The target is the bifunctional AAC/APH from the Terrabacteria group, or possibly one domain of it. Enzymes of this family inactivate aminoglycoside antibiotics. The site is a helical surface where a tryptophan lies among serines and charged residues, bordered by a strand and a loop.

Target sequence: MLVYEAGPITVRELEEKDEWSLASWLSNPDVLQYYGGRDHPHDVERVREHFYVDDDETRCIIEYEGKPIGYIQFYLLDEETLGEYGYGGSDSGGRTFATDQFIGKPDYWNRGIGTKLVTSMVDYLVFQRQADRIVMDPQAWNERAIACYEKCGFRKVRLLEKHEQHEGELRDCWIMEYRAERN

Starting minibinder, 66 residues: MEMDFEALAGMSKEELEALLKAAENEMIRLHEELFEMPPSESADLEAYMDELMEFTRSIREELAKH

Structure prediction before any mutation:
């Protein structure tokens, strides 16, 4: 199912056949060092367990010029999850989406595609899904991703120390936030 | 690879597991080839990959009986 299009980028919902793309991407150490860890390559069974889950996430394939190159997911935060991101109490209002994404083909890195993807995803969530706020939680050492998100209007708002297990270590993560400006 | 759907019922669990691993490895390799292939030349490979995908499903269904 098509989610949105933005120039050369198409975002569509995950299909059964995409398990092979995901398995290929998530068995590449160059990809794994930024997503999931090189100690956890995914065979097809692990892909099915982690990505083909009946939950509230919208799980998508990123296509560039008609070819699958990556993965993006997003979901609307509920009250419990808002609290986990540090948005409790008076800060829990409005519609907040969390997103997570990667480009699974390293040849497509450093070509401005990440910036176009994030910008288009923000536009989609703000204008088609009525997002008031969008958040991400990149690991703090991932300077390239953080720089990309800052170019797209995200700001660091909170450091979560030792938040995520990655390659045998607990890694700090930045909560990065985009606030919608409609009206 | 050769895909004998009818032979699956006669295979042991260990044979099915080895076959599944081989089919999955071939599928990943073909997927990487497809990515580099011009769309005008990919139809035969895509058809083969669709059949191989069905073959992996059939192997998994047979394994579930063991």
């Amino acid at each position: 199912m098509l989610v949105y299009e933005a120039g050369p980028i198409t975002v569509r919902e995950l299909e059964e056949k995409d398990e092979w793309s995901l398995a290929s991407w998530l068995s590449n150490p160059d990809v794994l060092q930024y997503y999931g860890g090189r100690d956890h390559p995914h065979d097809v069974e692990r892909v099915r367990e982690h990505f083909y889950v009946d939950d509230d996430e919208t799980r998508c394939i990123i296509e560039y010029e008609g070819k699958p190159i990556g993965y993006i997911q997003f979901y609307l935060l509920d009250e419990e999850t808002l609290g986990e991101y540090g948005y409790g109490g008076s800060d829990s209002g409005g519609r907040t989406f969390a997103t997570d994404q990667f480009i699974g083909k390293p040849d497509y890195w450093n070509r401005g595609i990440g910036t176009k993807l994030v910008t288009s995803m923000v536009d989609y969530l703000v204008f088609q899904r009525q997002a008031d706020r969008i958040v991400m939680d990149p690991q703090a050492w991932n300077e390239r991703a953080i720089a990309c998100y800052e170019k797209c209007g995200f700001r660091k708002v909170r450091l979560l120390e030792k938040h995520e297990q990655h390659e045998g270590e607990l890694r700090d993560c930045w909560i990065m936030e985009y606030r919608a400006e409609r009206n | 690879m050769e895909m004998d759907f009818e032979a699956l019922a006669g295979m042991s669990k260990e044979e099915l597991e080895a076959l599944l691993k081989a089919a999955e490895n071939e599928m990943i390799r073909l997927h990487e080839e497809l990515f580099e292939m011009p769309p005008s030349e990919s139809a035969d490979l895509e058809a083969y990959m669709d059949e191989l995908m069905e073959f992996t499903r059939s192997i998994r269904e047979e394994l579930a009986k063991h």

At the start, the binder's second helix ran across target Trp20, Ser21 and Ser24 toward Lys67, while its third helix faced target Glu16, Lys17, Trp20 and Arg48. Every structure and binding effect described here was computed, not measured. Each trial made one mutation in the parent, meaning the best design up to that point.

The first trial changed binder Ile28 to Thr, and the prediction was that binding went sharply down. Ile28, on the second helix, had rested against target Ala23 and Ser24, and with threonine the binder could not be placed reliably. The smaller, more polar side chain probably covered this patch too poorly.

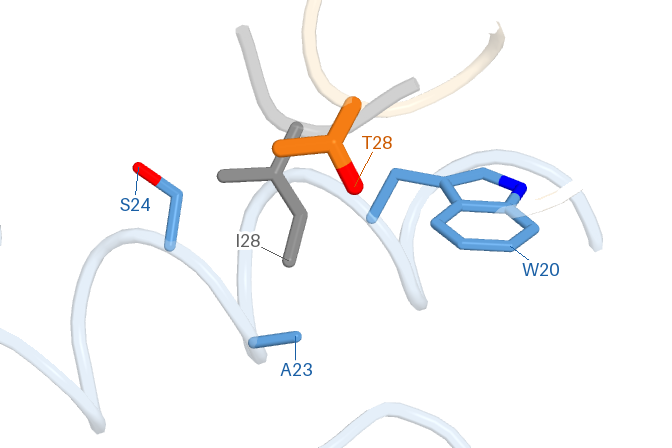
Binder Ile28 to Thr, with the old side chain in gray, the new one in orange, and target Trp20, Ala23 and Ser24 in blue. Dashes in these pictures mark polar contacts in a single prediction; the description keeps to bonds found in a majority of the models.

Once the binder acquired Arg57 to Tyr, on the third helix, the complex was predicted to be less stable. The arginine's salt bridge to target Glu16 became a hydrogen bond, and binder Met53 lost touch with the same glutamate. A neutral hydroxyl was apparently a poorer partner for that carboxylate.

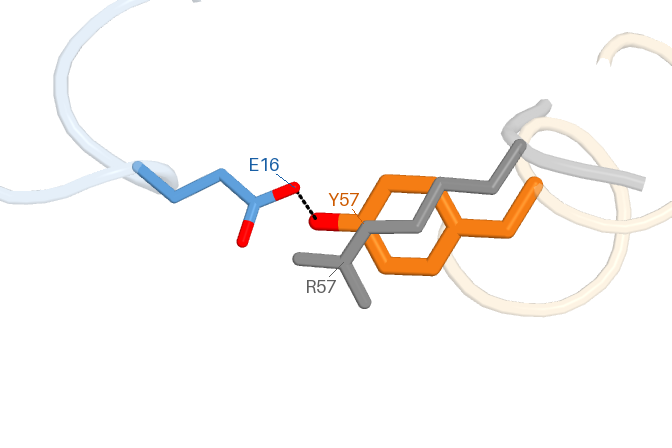
Binder Arg57 to Tyr, beside target Glu16.

The Thr56 to Phe variant's modelled grip was about as tight as the parent's. Either side chain lay against target Trp20 from the third helix. Binder Met53 also reached Trp20, and binder Glu24 gained a hydrogen bond to the backbone of target Val44 but approached the like-charged Asp43. These effects may have cancelled, and Thr56 stayed.

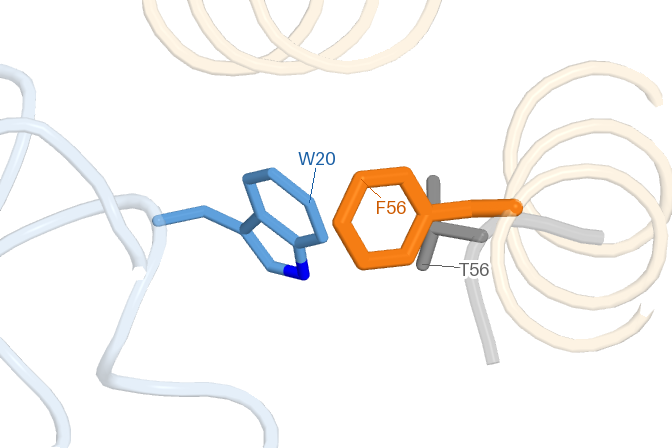
Binder Thr56 to Phe, beside target Trp20.

Next the binder was modified by Glu24 to Met, and its predicted affinity fell steeply. From the second helix, Glu24 had leaned on target Trp20 and Val44, close to the negative Glu45. Methionine removed that potential repulsion, yet no convincing complex emerged, suggesting that a polar group mattered here.

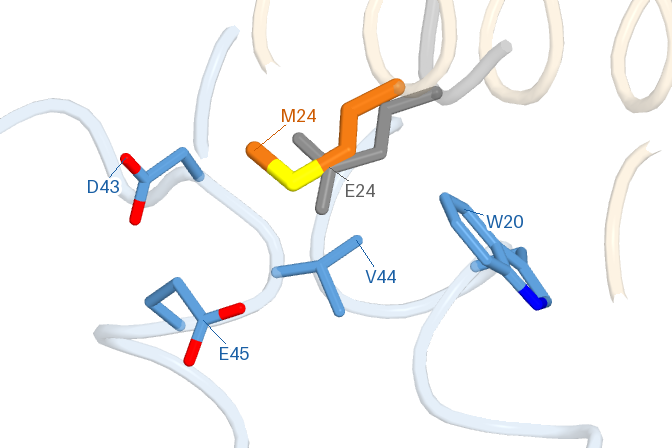
Binder Glu24 to Met, with target Trp20, Asp43, Val44 and Glu45.

For Glu24 to Tyr, the computed change in binding was a decrease. The drop was milder than with methionine, though the binder's placement was again uncertain. An aromatic ring may have been an awkward fit beside target Trp20 and Val44.

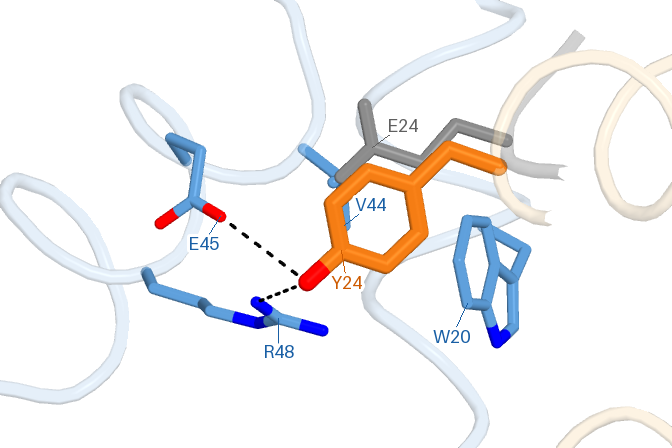
Binder Glu24 to Tyr, with target Trp20, Val44, Glu45 and Arg48.

With Met37 to Asp in place, predicted binding was far weaker than for the parent. This binder loop residue had only grazed target Lys67, yet the variant had no dependable bound arrangement. So light a contact does not explain so large a loss.

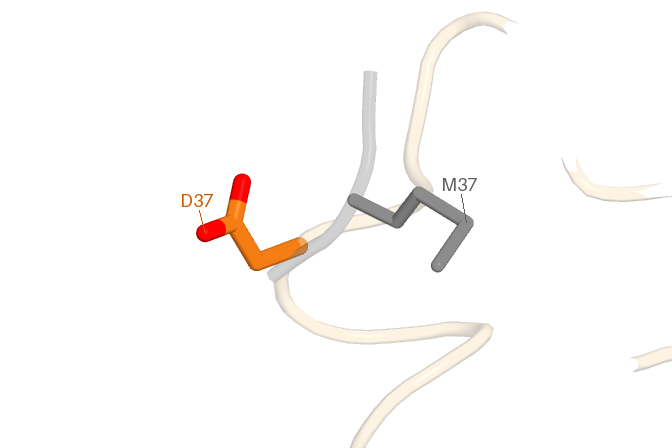
Binder Met37 to Asp, with no target residue close enough to be drawn.

The prediction for His31 to Gln was that binding went up by a wide margin. On the second helix, the histidine had touched and hydrogen-bonded to target Ser21. Glutamine gave up that bond but nestled against both Ser21 and Trp20. Binder Ile28 also reached target Val44, and binder Met37 gained a backbone hydrogen bond with target Lys67. The flexible amide may have let the helix settle better than the rigid ring did. This variant became the parent.

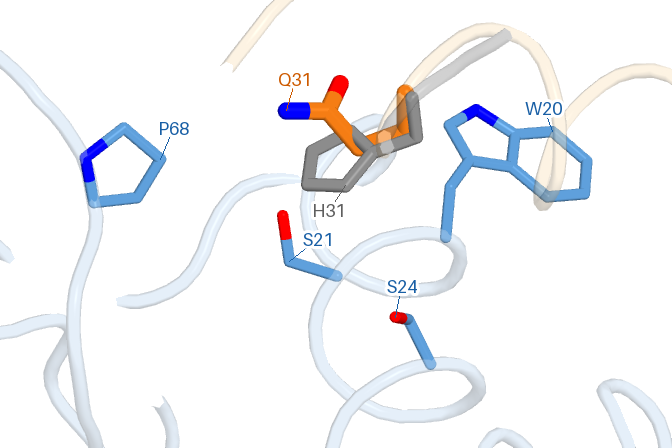
Binder His31 to Gln, with target Trp20, Ser21, Ser24 and Pro68.

When that parent took on Phe35 to Asp, the modelled complex became much less stable. Phe35, late in the second helix, had sat among target Lys67, Ile69, Lys105 and Tyr108, with a backbone hydrogen bond to Lys67. Aspartate left the binding mode unresolved. Lysines have long hydrocarbon stems, so this patch probably favored a nonpolar ring despite its positive charges.

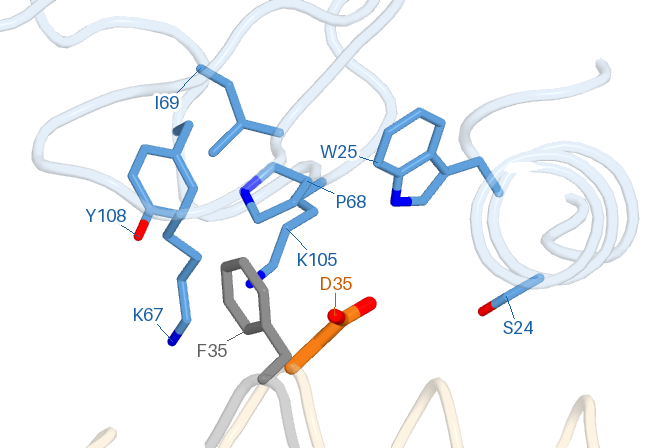
Binder Phe35 to Asp, with target residues including Lys67, Ile69, Lys105 and Tyr108.

The Arg60 to Thr variant was predicted to hold the target far more loosely. In the parent, this third-helix arginine formed a salt bridge with target Glu19 and lay against Arg48 despite their shared charge. Threonine, presumably too short, made no lasting contact. Binder Gln31 gained a hydrogen bond to target Ser21, but binder Ile28 and Glu32 lost their packing against target Val44 and Ser24, respectively.

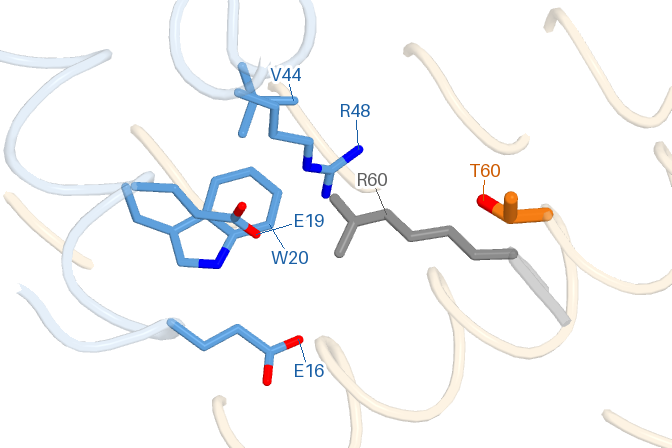
Binder Arg60 to Thr, with target Glu16, Glu19, Trp20, Val44 and Arg48.

Mutating Arg60 to Lys made the computed affinity fall heavily. Lysine stayed near the positive charge of target Arg48 but lost both the packing there and the bridge to Glu19. Binder Gln31 again bonded to target Ser21. Charge alone seemed insufficient without arginine's reach and flat guanidinium group.

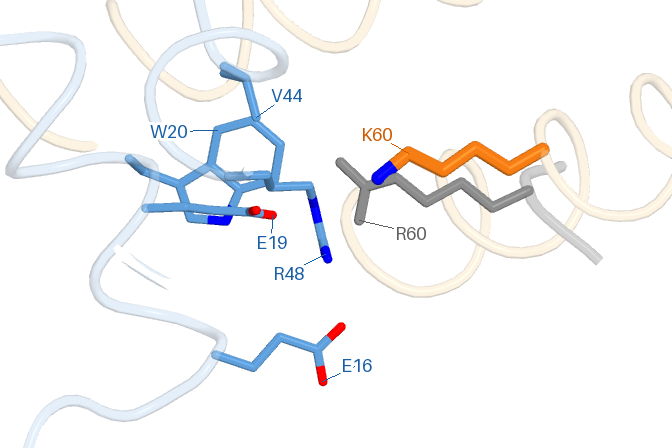
Binder Arg60 to Lys, with target residues including Glu19 and Arg48.

The expected effect of Glu32 to Gln was a large decrease in binding. The second-helix glutamate had touched and hydrogen-bonded to target Ser24, whereas glutamine bonded to target Lys105 instead. Binder Ile28 also slipped off target Val44, and binder Met53 off target Glu16. The carboxylate's hold on Ser24 may have helped align the wider interface.

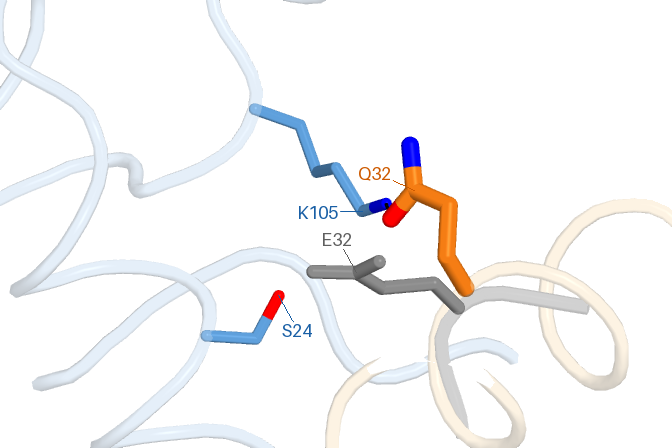
Binder Glu32 to Gln, with target Ser24 and Lys105.

Carrying Phe35 to His, the binder was predicted to bind much more weakly than the parent. The phenylalanine's seat by target Ile69 and Tyr108 gave way to an uncertain placement. Histidine kept a ring, but probably one too small and polar for the patch.

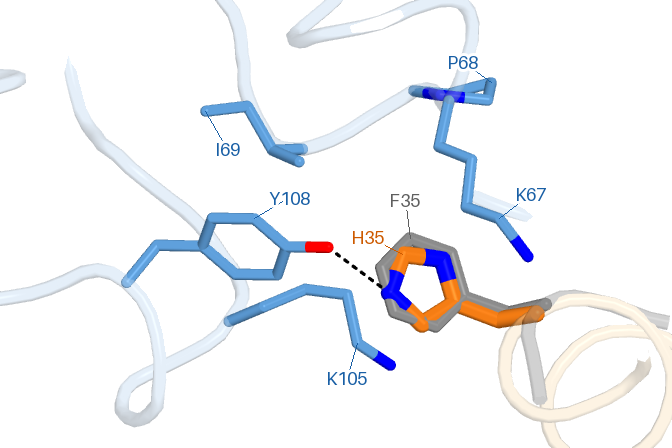
Binder Phe35 to His, with target Lys67, Pro68, Ile69, Lys105 and Tyr108.

For Met53 to Phe, the computed verdict was that binding went far down. From the third helix, Met53 had fitted against target Glu16, Lys17 and Trp20, and the variant yielded no trustworthy complex. A flexible chain could perhaps follow that surface where a broad, stiff ring could not.

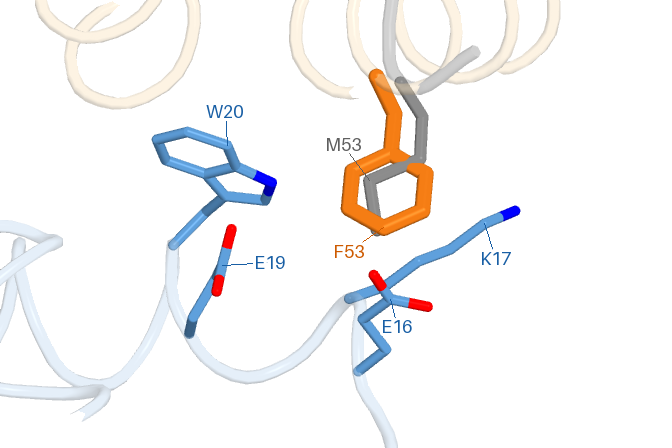
Binder Met53 to Phe, with target Glu16, Lys17, Glu19 and Trp20.

Given Phe35 to Tyr, the complex was expected to be far less stable. Only a hydroxyl was added to the ring that lay among target Lys67, Ile69, Lys105 and Tyr108, yet the binder no longer found a clear position. The patch may have lacked room or a partner for that polar group.

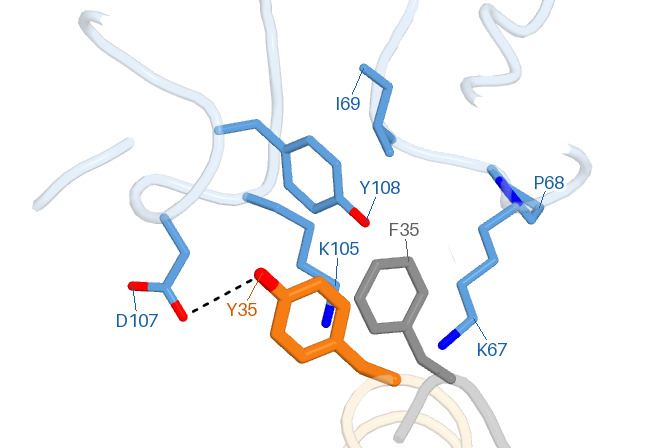
Binder Phe35 to Tyr, with target Lys67, Pro68, Ile69, Lys105, Asp107 and Tyr108.

The Arg57 to Lys variant's predicted grip was looser than the parent's. The salt bridge to target Glu16 survived, and binder Gln31 gained a hydrogen bond to target Ser21. However, binder Lys21 lost a salt bridge to target Asp43, and binder Ile28 and Glu32 lost their packing against target Val44 and Ser24. Bridging through lysine may have shifted the binder slightly.

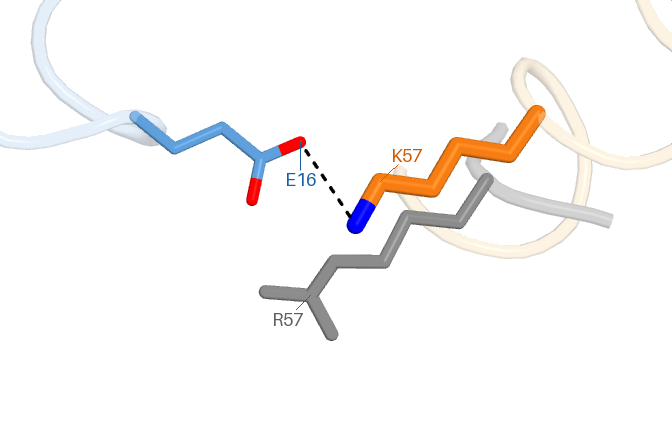
Binder Arg57 to Lys, beside target Glu16.

The binder was then altered by Glu32 to Leu, and its modelled affinity dropped sharply. Leucine's side chain could not reproduce the glutamate's hydrogen bond to target Ser24, and no reliable arrangement appeared. Together with the glutamine result, this suggested a need for the carboxylate itself.

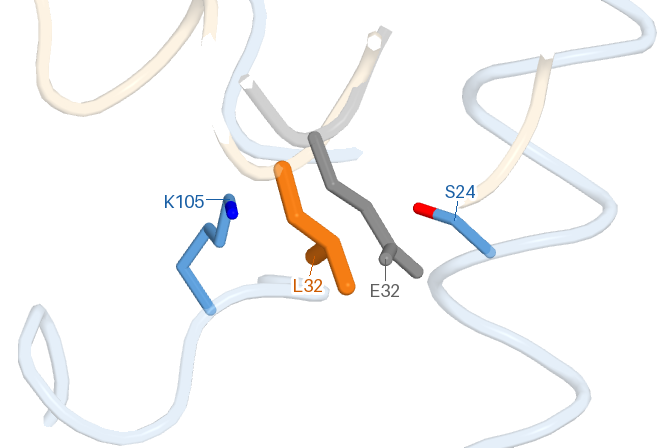
Binder Glu32 to Leu, with target Ser24 and Lys105.

For Glu24 to Asn, the predicted change in binding was an increase. Glutamate had simply rested against target Trp20 and Val44, while asparagine kept the Val44 contact and hydrogen-bonded to Trp20 and Glu45. Binder Ile28 now reached target Trp20, and binder Gln31 bonded to target Ser21 and Ser24, though binder Lys21 lost its bridge to target Asp43 and binder Glu32 its packing against Ser24. Unlike methionine or tyrosine, asparagine is both compact and polar, which probably suited a spot beside an acid. The mutation was carried forward.

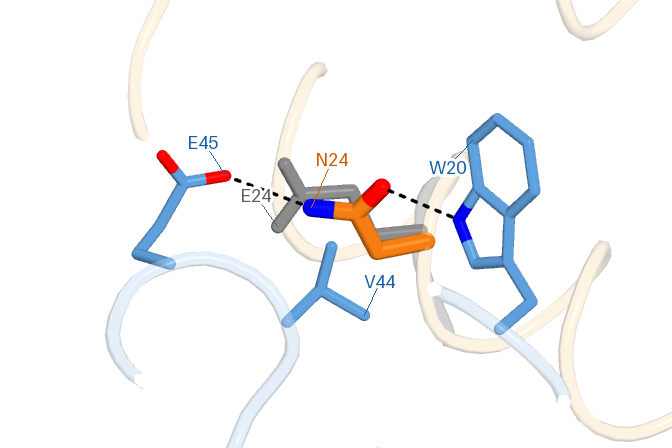
Binder Glu24 to Asn, with target Trp20, Val44 and Glu45.

With Arg57 to Pro added, computed binding was far weaker than for the new parent. The salt bridge to target Glu16 vanished, with no stable contact in its place. Binder Met53 and Gln31 lost their packing against target Glu16 and Ser21, and binder Leu34 lost a backbone hydrogen bond with target Lys67. Besides removing the charge, proline likely distorted the third helix.

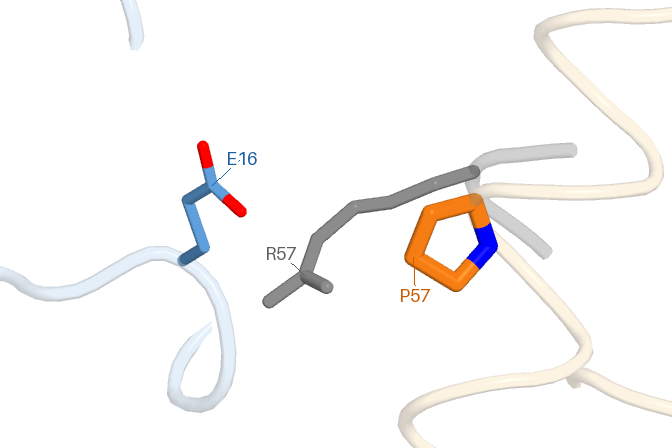
Binder Arg57 to Pro, beside target Glu16.

The best design combined His31 to Gln with Glu24 to Asn. It was predicted to bind far better than the starting design, and its interface was modelled with confidence.

Final sequence: MEMDFEALAGMSKEELEALLKAANNEMIRLQEELFEMPPSESADLEAYMDELMEFTRSIREELAKH

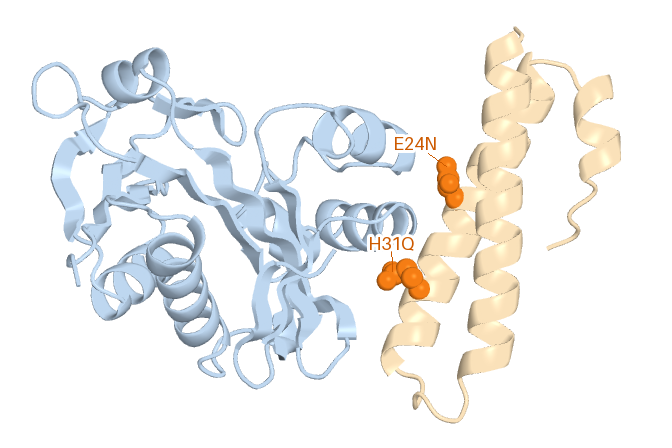
The final complex, with the target in pale blue, the binder in pale orange, and the changed side chains, Asn24 and Gln31, as orange spheres.

Overall, the predictions favored a binder that surrounded target Trp20 with Met27, Ile28, Gln31, Met53 and Thr56, the last of which also tolerated phenylalanine. They favored neutral amides at binder positions 24 and 31, with asparagine bonding to target Trp20 and Glu45 and glutamine to target Ser21 and Ser24, alongside glutamate at 32 for Ser24. Binder position 35 did best with plain phenylalanine against target Ile69 and Tyr108, supported by backbone hydrogen bonds between binder residues 34, 35 and 37 and target Lys67. Arginine was preferred even over lysine at binder 57, facing target Glu16, and at 60, facing target Glu19 and Glu45. On the binder, the predictions argued against polar replacements at 28 and 35, large uncharged side chains at 24, losing the acid at 32, aspartate at 37, phenylalanine at 53 and proline at 57.